The target is a DUF3168 domain-containing protein from Blautia.

Target sequence: MELADIRDWIKTLGVGNHFYIGKLENKKERSVGVYQRQISGGANIALGGLGCTKTASKSVSILIHWTKYANEAEEAAQALYDRLLHVTDLEIAGKHVNYLQLDVPESIDVGTDDNGVYERVIWLTLYYER

Starting binder sequence: SRKEELVAVLNSLAEVLRAEPNTDLPSQFELYTEEQLEIQARDMWKFLKDLPDLLEVVRQRMSPELFERFRRFAQ

This is the structural model for those sequences.
């Protein structure tokens, strides 16, 4: 499961006008970026350690790069958070996602970029079938 | 309260699973709303049902009272 697949899925949730992975193309308002976060632990035996190898996880940071108005950024990030909270029975790029874990209780206010555009972050982890 | 019970269940789950690879549950469940905790507990139960070896690890390591509360929240 690649970041681009996750970005394309997040686009379907209907929050934002511009979607990207990796390096932020941060000139455009109402942009949503997807970044991979480091997971805890190193190279590991699969979940359970008892021979189960059919699941994997991917931890991502969603950057909501919104407008010069803090309330608009908060509203957009909360809308995306609420949609993520209620996702069930998800398939991304042909892989079944068993559990979408929201790693924060609300979007995180991370201030503005150099141009005064407000940004918020949502952290999540996807557990999926290999 | 119901929220306090959900927090206790999810904190115990996080502690039990900390030693397992590829599992990294949030800390600070007390900052989530009751609705968020209910959704996450139900989804985690569904996930673990499909991983019987891991569910058995959880059953053995959680207290019997907390495991029963976990199972009930998923109903």
């Amino acid at each position: 499961m690649e970041l681009a697949d996750i970005r394309d899925w997040i686009k379907t949730l209907g929050v934002g006008n511009h979607f990207y992975i990796g390096k932020l193309e941060n000139k455009k308002e109402r942009s949503v970026g997807v970044y991979q976060r480091q997971i805890s632990g190193g190279a590991n035996i699969a979940l359970g350690g008892l021979g189960c190898t059919k699941t994997a996880s991917k931890s991502v940071s969603i950057l909501i790069h919104w407008t010069k108005y803090a309330n608009e950024a908060e509203e957009a990030a909360q809308a995306l958070y609420d949609r993520l909270l209620h996702v069930t029975d998800l398939e991304i790029a042909g892989k079944h996602v068993n559990y979408l874990q929201l790693d924060v209780p609300e979007s995180i206010d991370v201030g503005t970029d150099d141009n005064g555009v407000y940004e918020r972050v949502i952290w999540l982890t996807l557990y999926y079938e290999r | 309260s119901r929220k306090e019970e959900l927090v206790a269940v999810l904190n115990s789950l996080a502690e039990v699973l900390r030693a397992e690879p590829n599992t990294d549950l949030p800390s600070q469940f007390e900052l989530y709303t009751e609705e968020q905790l209910e959704i996450q507990a139900r989804d985690m139960w569904k996930f673990l049902k499909d991983l019987p070896d891991l569910l058995e690890v959880v059953r053995q390591r959680m207290s019997p009272e907390l495991f029963e509360r976990f199972r009930r929240f998923a109903q």

All structures and binding outcomes here were computed, and none has been checked by experiment.

## Design 1: N22M

As a result of N22M, predicted affinity held. The asparagine, in a binder loop, had only grazed the target around N44, I45 and Y127. Methionine settled against target Y99 and Y127, and its backbone formed a hydrogen bond to Y127. Elsewhere, binder Y32 lost its bond to the backbone of target D103, so gain and loss may have cancelled. The starting design remained the baseline.

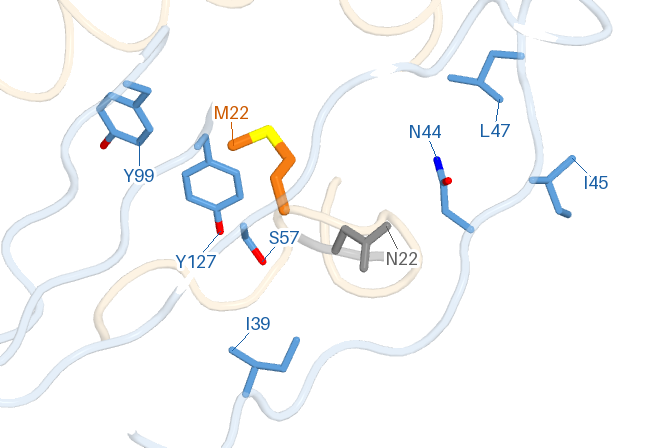
N22M with nearby target residues including I45, Y99 and Y127, with the old side chain in gray, the new one in orange and the target's residues in blue. Here and below, any dashes link polar atoms that lie close in one sampled model; the text counts only contacts that most of the models share.

## Design 2: P26D+I39V

Given P26D+I39V, the design was expected to fall short of the baseline in binding. Binder P26, in the loop, had rested on target Q101, and I39, in helix 2, on target L85. The variant could not be placed reliably, so its contacts are unknown. Replacing a rigid ring with a charge could have hurt, as could shortening a hydrophobic side chain, but the effects cannot be separated. Neither mutation was kept.

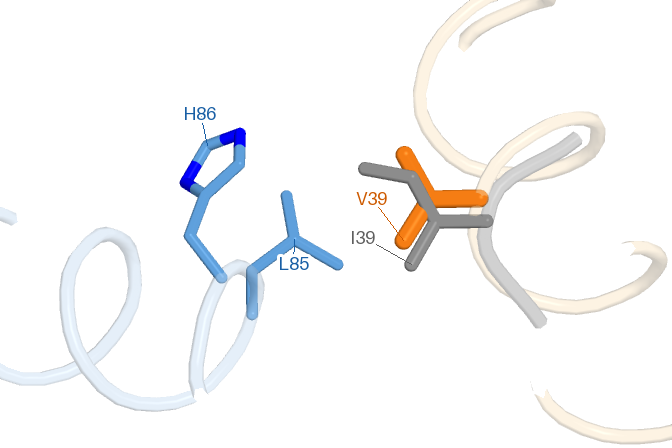
I39V beside target L85 and H86.

## Design 3: N22M+D43R

With N22M+D43R in place, modelled binding was stronger than for the baseline. Binder D43, in helix 2, had simply leaned on target Y99. Arginine lay against both Y99 and L100 and donated hydrogen bonds to the target backbone at L84, L85, V87 and L100. Binder M22 again met target Y99, while binder L31 lost contact with target P105.

Since N22M alone had made little difference, the gain probably came from arginine's longer reach across this patch, alone or in concert with the methionine. Both mutations entered the baseline.

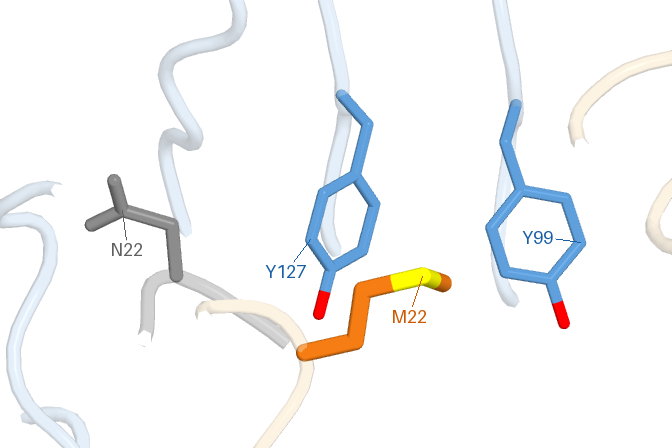
N22M near target Y99 and Y127, with the old binder superimposed on the new pose.

## Design 4: Y32H

The model suggested that Y32H severely hindered recognition of the target. From the binder loop, tyrosine had laid its ring against target V104 and P105 and hydrogen-bonded to the backbone of L102, D103 and V104. No trustworthy complex emerged with histidine. Although it too is aromatic and polar, it is shorter, and probably could not reach that backbone while covering the same surface. Y32 stayed.

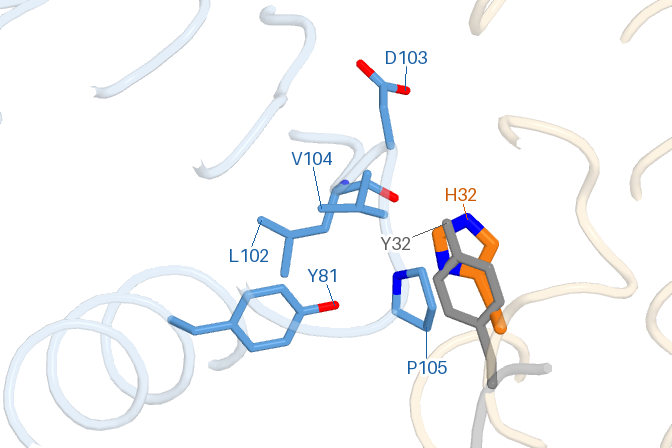
Y32H with target Y81 and the stretch from L102 to P105.

## Design 5: P26A+Y32F

As a result of P26A+Y32F, computed affinity fell sharply, and the binder's position became uncertain. Phenylalanine keeps the ring that had met target V104 and P105 but lacks the hydroxyl that had bonded to the target backbone. That loss is a plausible cause and agrees with the histidine result. However, P26A also removed the proline ring lying on target Q101, so the hydroxyl's contribution was not isolated. The baseline was unchanged.

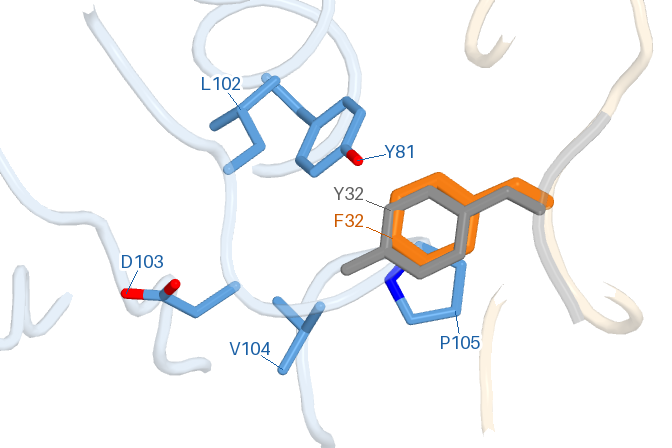
Y32F beside target Y81, L102, D103, V104 and P105.

## Design 6: M22V+M44K

Given M22V+M44K, the design was expected to bind far less well than the baseline. Both binder methionines, one in the loop and one in helix 2, had touched target Y99, and the variant gave no dependable pose. Valine has less reach, and lysine brings a charge to what had been a hydrophobic contact. Position 22 had already tolerated asparagine, which casts some suspicion on M44K, though a branched valine may carry its own cost. Both methionines were retained.

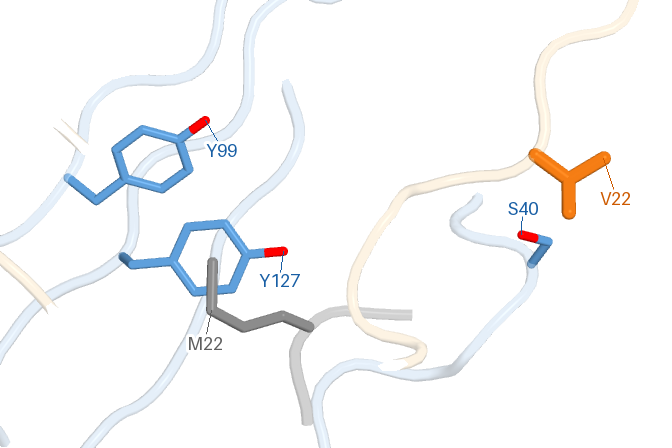
M22V near target S40, Y99 and Y127, with the variant superimposed on the earlier design's pose.

## Design 7: Q40K

With Q40K in place, predicted binding was weaker than for the baseline. The glutamine, in binder helix 2, had hydrogen-bonded to the backbone of target L102, and lysine did the same. The difference appeared at binder Y32, which lost its own bond to that residue's backbone. The longer, charged side chain may have disturbed a site that glutamine could share with the tyrosine. Q40 was kept.

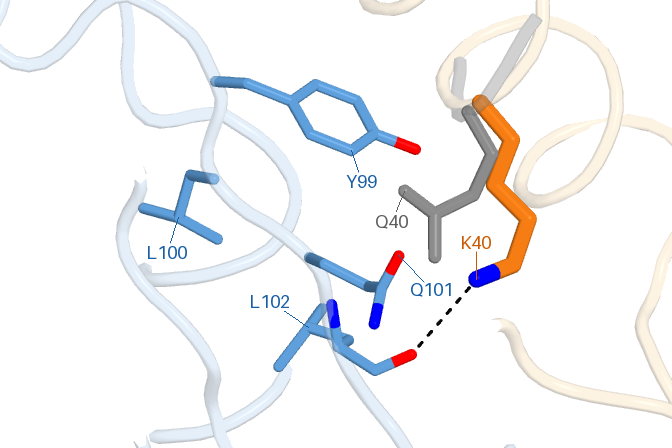
Q40K against the target strand from Y99 to L102.

## Design 8: F47N

The model indicated that F47N greatly impaired recognition. Binder F47, in helix 2, had nestled among target T55, N98, Y99 and Y127, a surface of strand residues whose tyrosines suit a broad hydrophobic ring. With asparagine, the complex could not be modelled with confidence. A small polar amide presumably left much of that surface uncovered, and the mutation was dropped.

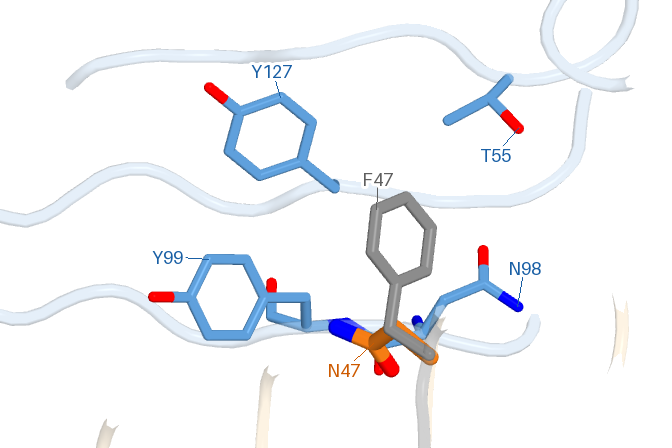
F47N among target T55, N98, Y99 and Y127, with the variant overlaid on the earlier design's pose.

## Design 9: R43T

As a result of R43T, predicted affinity dropped steeply. The binder's arginine had stretched across target Y99 and L100 to the backbone around L84 and V87, whereas the threonine variant found no convincing placement. Threonine was probably too short to fill that space, and its branching close to the main chain is also unfavorable in a helix. The baseline kept R43.

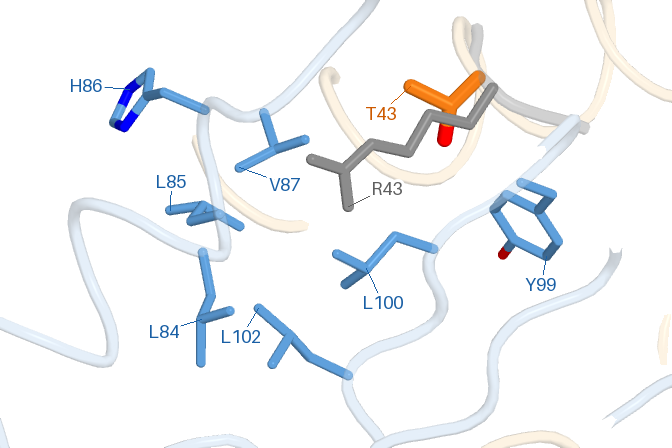
R43T with target L84 to V87, Y99, L100 and L102.

## Design 10: L10W

Given L10W, the design was expected to surpass the baseline in binding by a wide margin. The leucine, in binder helix 1, had made no lasting contact with the target, and even tryptophan only brushed target Y99 and Q101. More changed elsewhere: binder L25 came to rest on target Q101, L31 on target P105 and Q36 on target Y81, while the backbone of binder D24 lost its bond to Q101.

The indole's own contacts seem too slight to explain so large a gain. Its bulk may have helped seat the loop and helix 2 against the target. W10 joined the baseline.

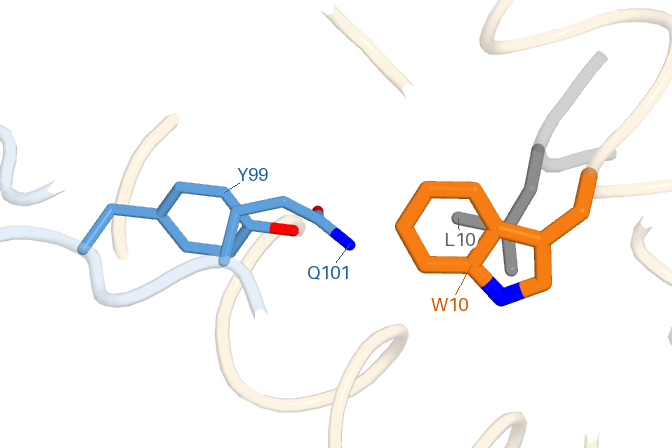
L10W near target Y99 and Q101.

## Design 11: P21G

With P21G in place, computed binding was stronger than for the baseline. The proline, in the binder loop, had lain against target I45, whereas glycine made no persistent contact, so the contacts do not explain the improvement. Glycine allows backbone angles that proline forbids and may have relieved strain in the loop. G21 was carried forward with W10, M22 and R43.

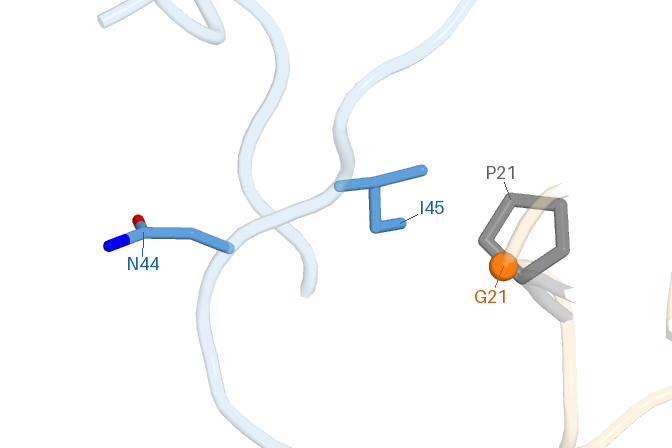
P21G beside target N44 and I45.

## Design 12: M44S+D53L

The model suggested that M44S+D53L strongly hindered recognition. Serine still touched target Y99, though it has much less surface to offer than methionine. In binder helix 3, L53 reached target G48, where aspartate had had no regular partner, and binder D24 gained a bond to target S59. Against this, binder Q40 lost its bonds to target Y99 and the L100 backbone, and binder F47 drew away from target T55.

The losses flank position 44 on helix 2, which points toward M44S without proving it responsible. Both mutations were discarded.

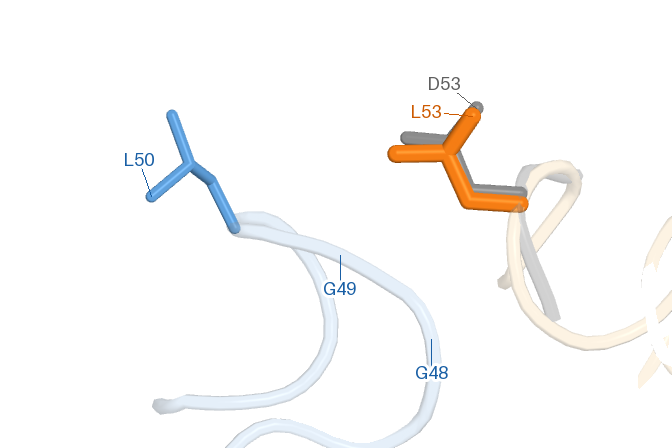
D53L near target G48, G49 and L50.

## Design 13: D24G

After D24G, modelled affinity held steady. The aspartate, in the binder loop, had hydrogen-bonded to target S40, while glycine only skimmed target I39 and D103. Binder L51 and L54 meanwhile picked up contacts with target L50. Either the S40 bond was worth little or the new hydrophobic contacts made up for it. The baseline stayed as it was.

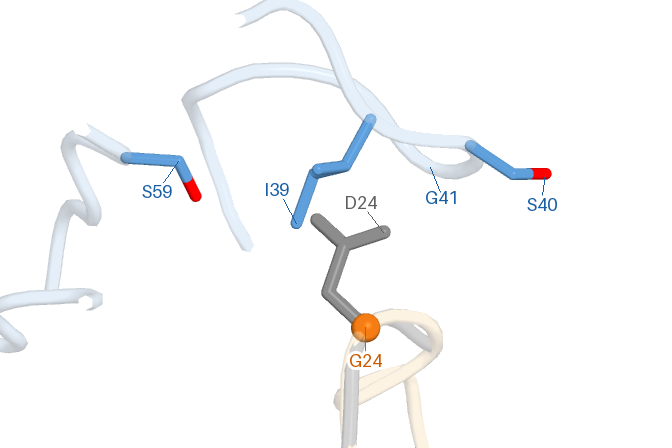
D24G with target I39, S40, G41 and S59.

## Design 14: R43L

Given R43L, the design was expected to roughly equal the baseline in binding. Leucine stayed against target Y99 and L100 but made none of arginine's hydrogen bonds. Binder Q40 gained a bond to the backbone of target L102, while binder M22 and F47 lost contact with target Y99 and T55, respectively, and binder Q36 lost its bond to target Y81.

Arginine's bonds to the backbone were thus dispensable in this setting. Taken with the poorer results for aspartate and threonine, this suggests that position 43 mainly needs enough aliphatic length to cover Y99 and L100. With no gain from leucine, R43 remained.

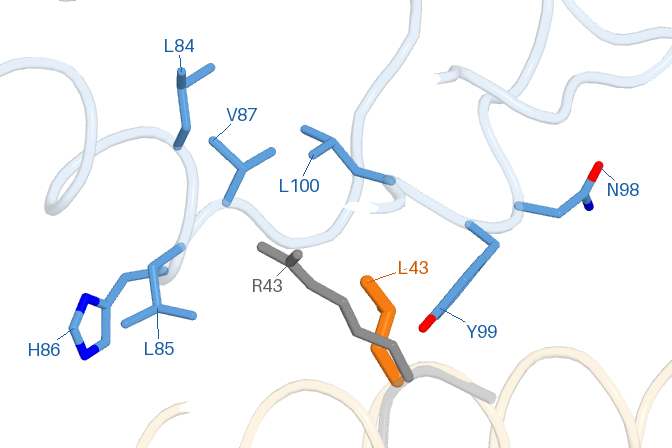
R43L with target L84 to V87 and N98 to L100.

## Design 15: D24S

With D24S in place, predicted binding was about the same as for the baseline. Serine gave up the aspartate's bond to target S40 and bonded to target Q101 through both its side chain and its backbone. As aspartate, glycine and serine all fared alike, this loop position appears to need neither a charge nor a particular partner. The mutation was not adopted.

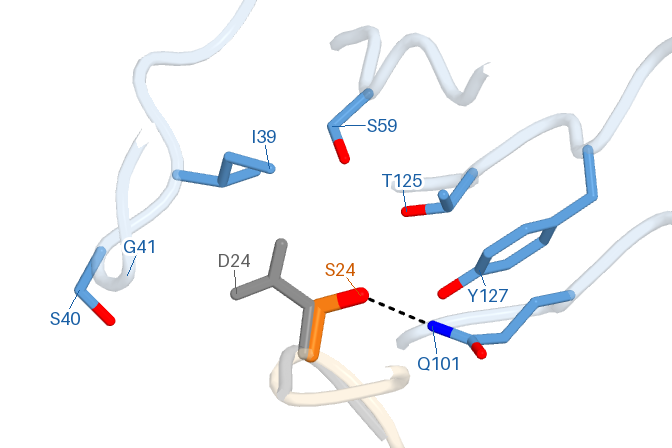
D24S among target residues including S40, S59, Q101 and Y127.

## Design 16: D53H

The model indicated that D53H left recognition essentially unaffected. Neither aspartate nor histidine held a consistent contact with the target from this position in binder helix 3, and the baseline kept D53. The negative charge seems unimportant here, which adds to the suspicion that M44S drove the loss in design 12, although leucine at 53 was never tested alone.

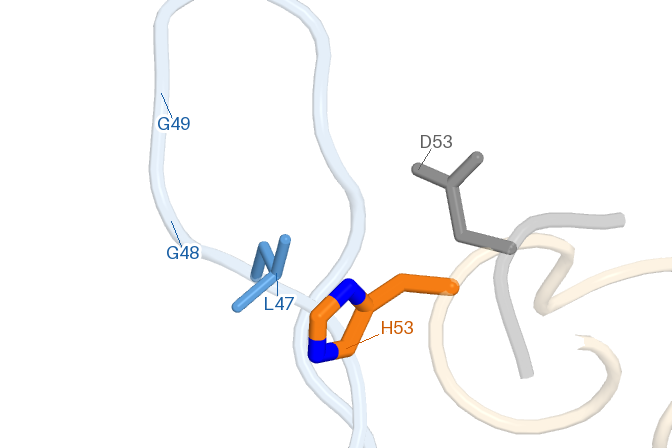
D53H near target L47, G48 and G49.

## Design 17: F47H

As a result of F47H, computed affinity decreased greatly. Histidine stayed against target N98 and Y99 but lost phenylalanine's contacts with target L47, T55 and Y127. Binder Q40 also lost its bonds to target Y99 and the L100 backbone. Together with the asparagine result, this suggests that the site needs a large nonpolar face, which a smaller, polar ring cannot supply. F47 was retained.

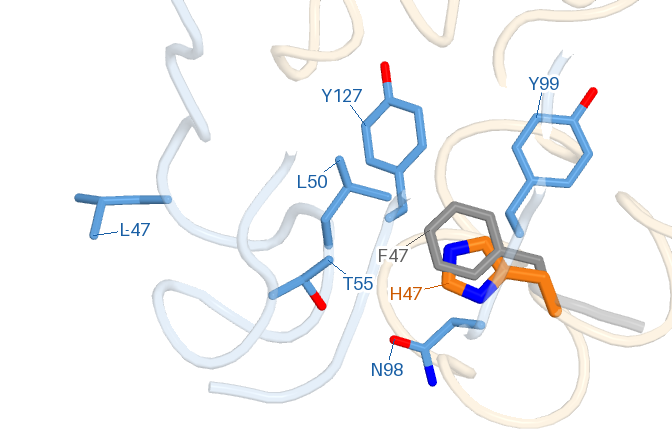
F47H among target L47, L50, T55, N98, Y99 and Y127.

## What this target wants from a binder

The best design of the series carried L10W+P21G+N22M+D43R. It was predicted to bind far better than the start, with a confidently modelled interface.

Final sequence: SRKEELVAVWNSLAEVLRAEGMTDLPSQFELYTEEQLEIQARRMWKFLKDLPDLLEVVRQRMSPELFERFRRFAQ

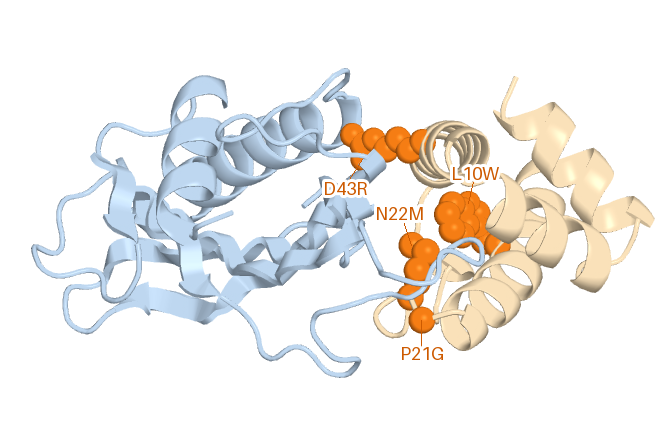
The whole final complex, with the target in pale blue, the binder in pale orange and the side chains that differ from the start as orange spheres.

The predictions favor a binder that surrounds target Y99 with substantial side chains from helix 2. That means phenylalanine at 47, reaching across to target T55 and Y127, and arginine or leucine at 43, covering Y99 and L100. It probably also means methionine at 44, though that residue was only changed alongside others. At 40, glutamine is preferred to lysine for bonding to the target strand.

A second anchor is binder Y32, with its ring on target V104 and P105 and its hydroxyl at the adjoining backbone. In the final model, binder Q36 and I39 also met the target helix around L85, and binder K46 formed a salt bridge with target D89, but their individual worth was not tested.

The predictions also favor tryptophan at binder position 10 and glycine at 21, which touched the target little and may act through the binder's own shape. Positions 22, 24 and 53 each tolerated some change. The substitutions to avoid are smaller polar residues at 47, short ones at 43, histidine at 32 and lysine at 40. On less direct evidence, the same goes for removing the Y32 hydroxyl or making position 44 polar.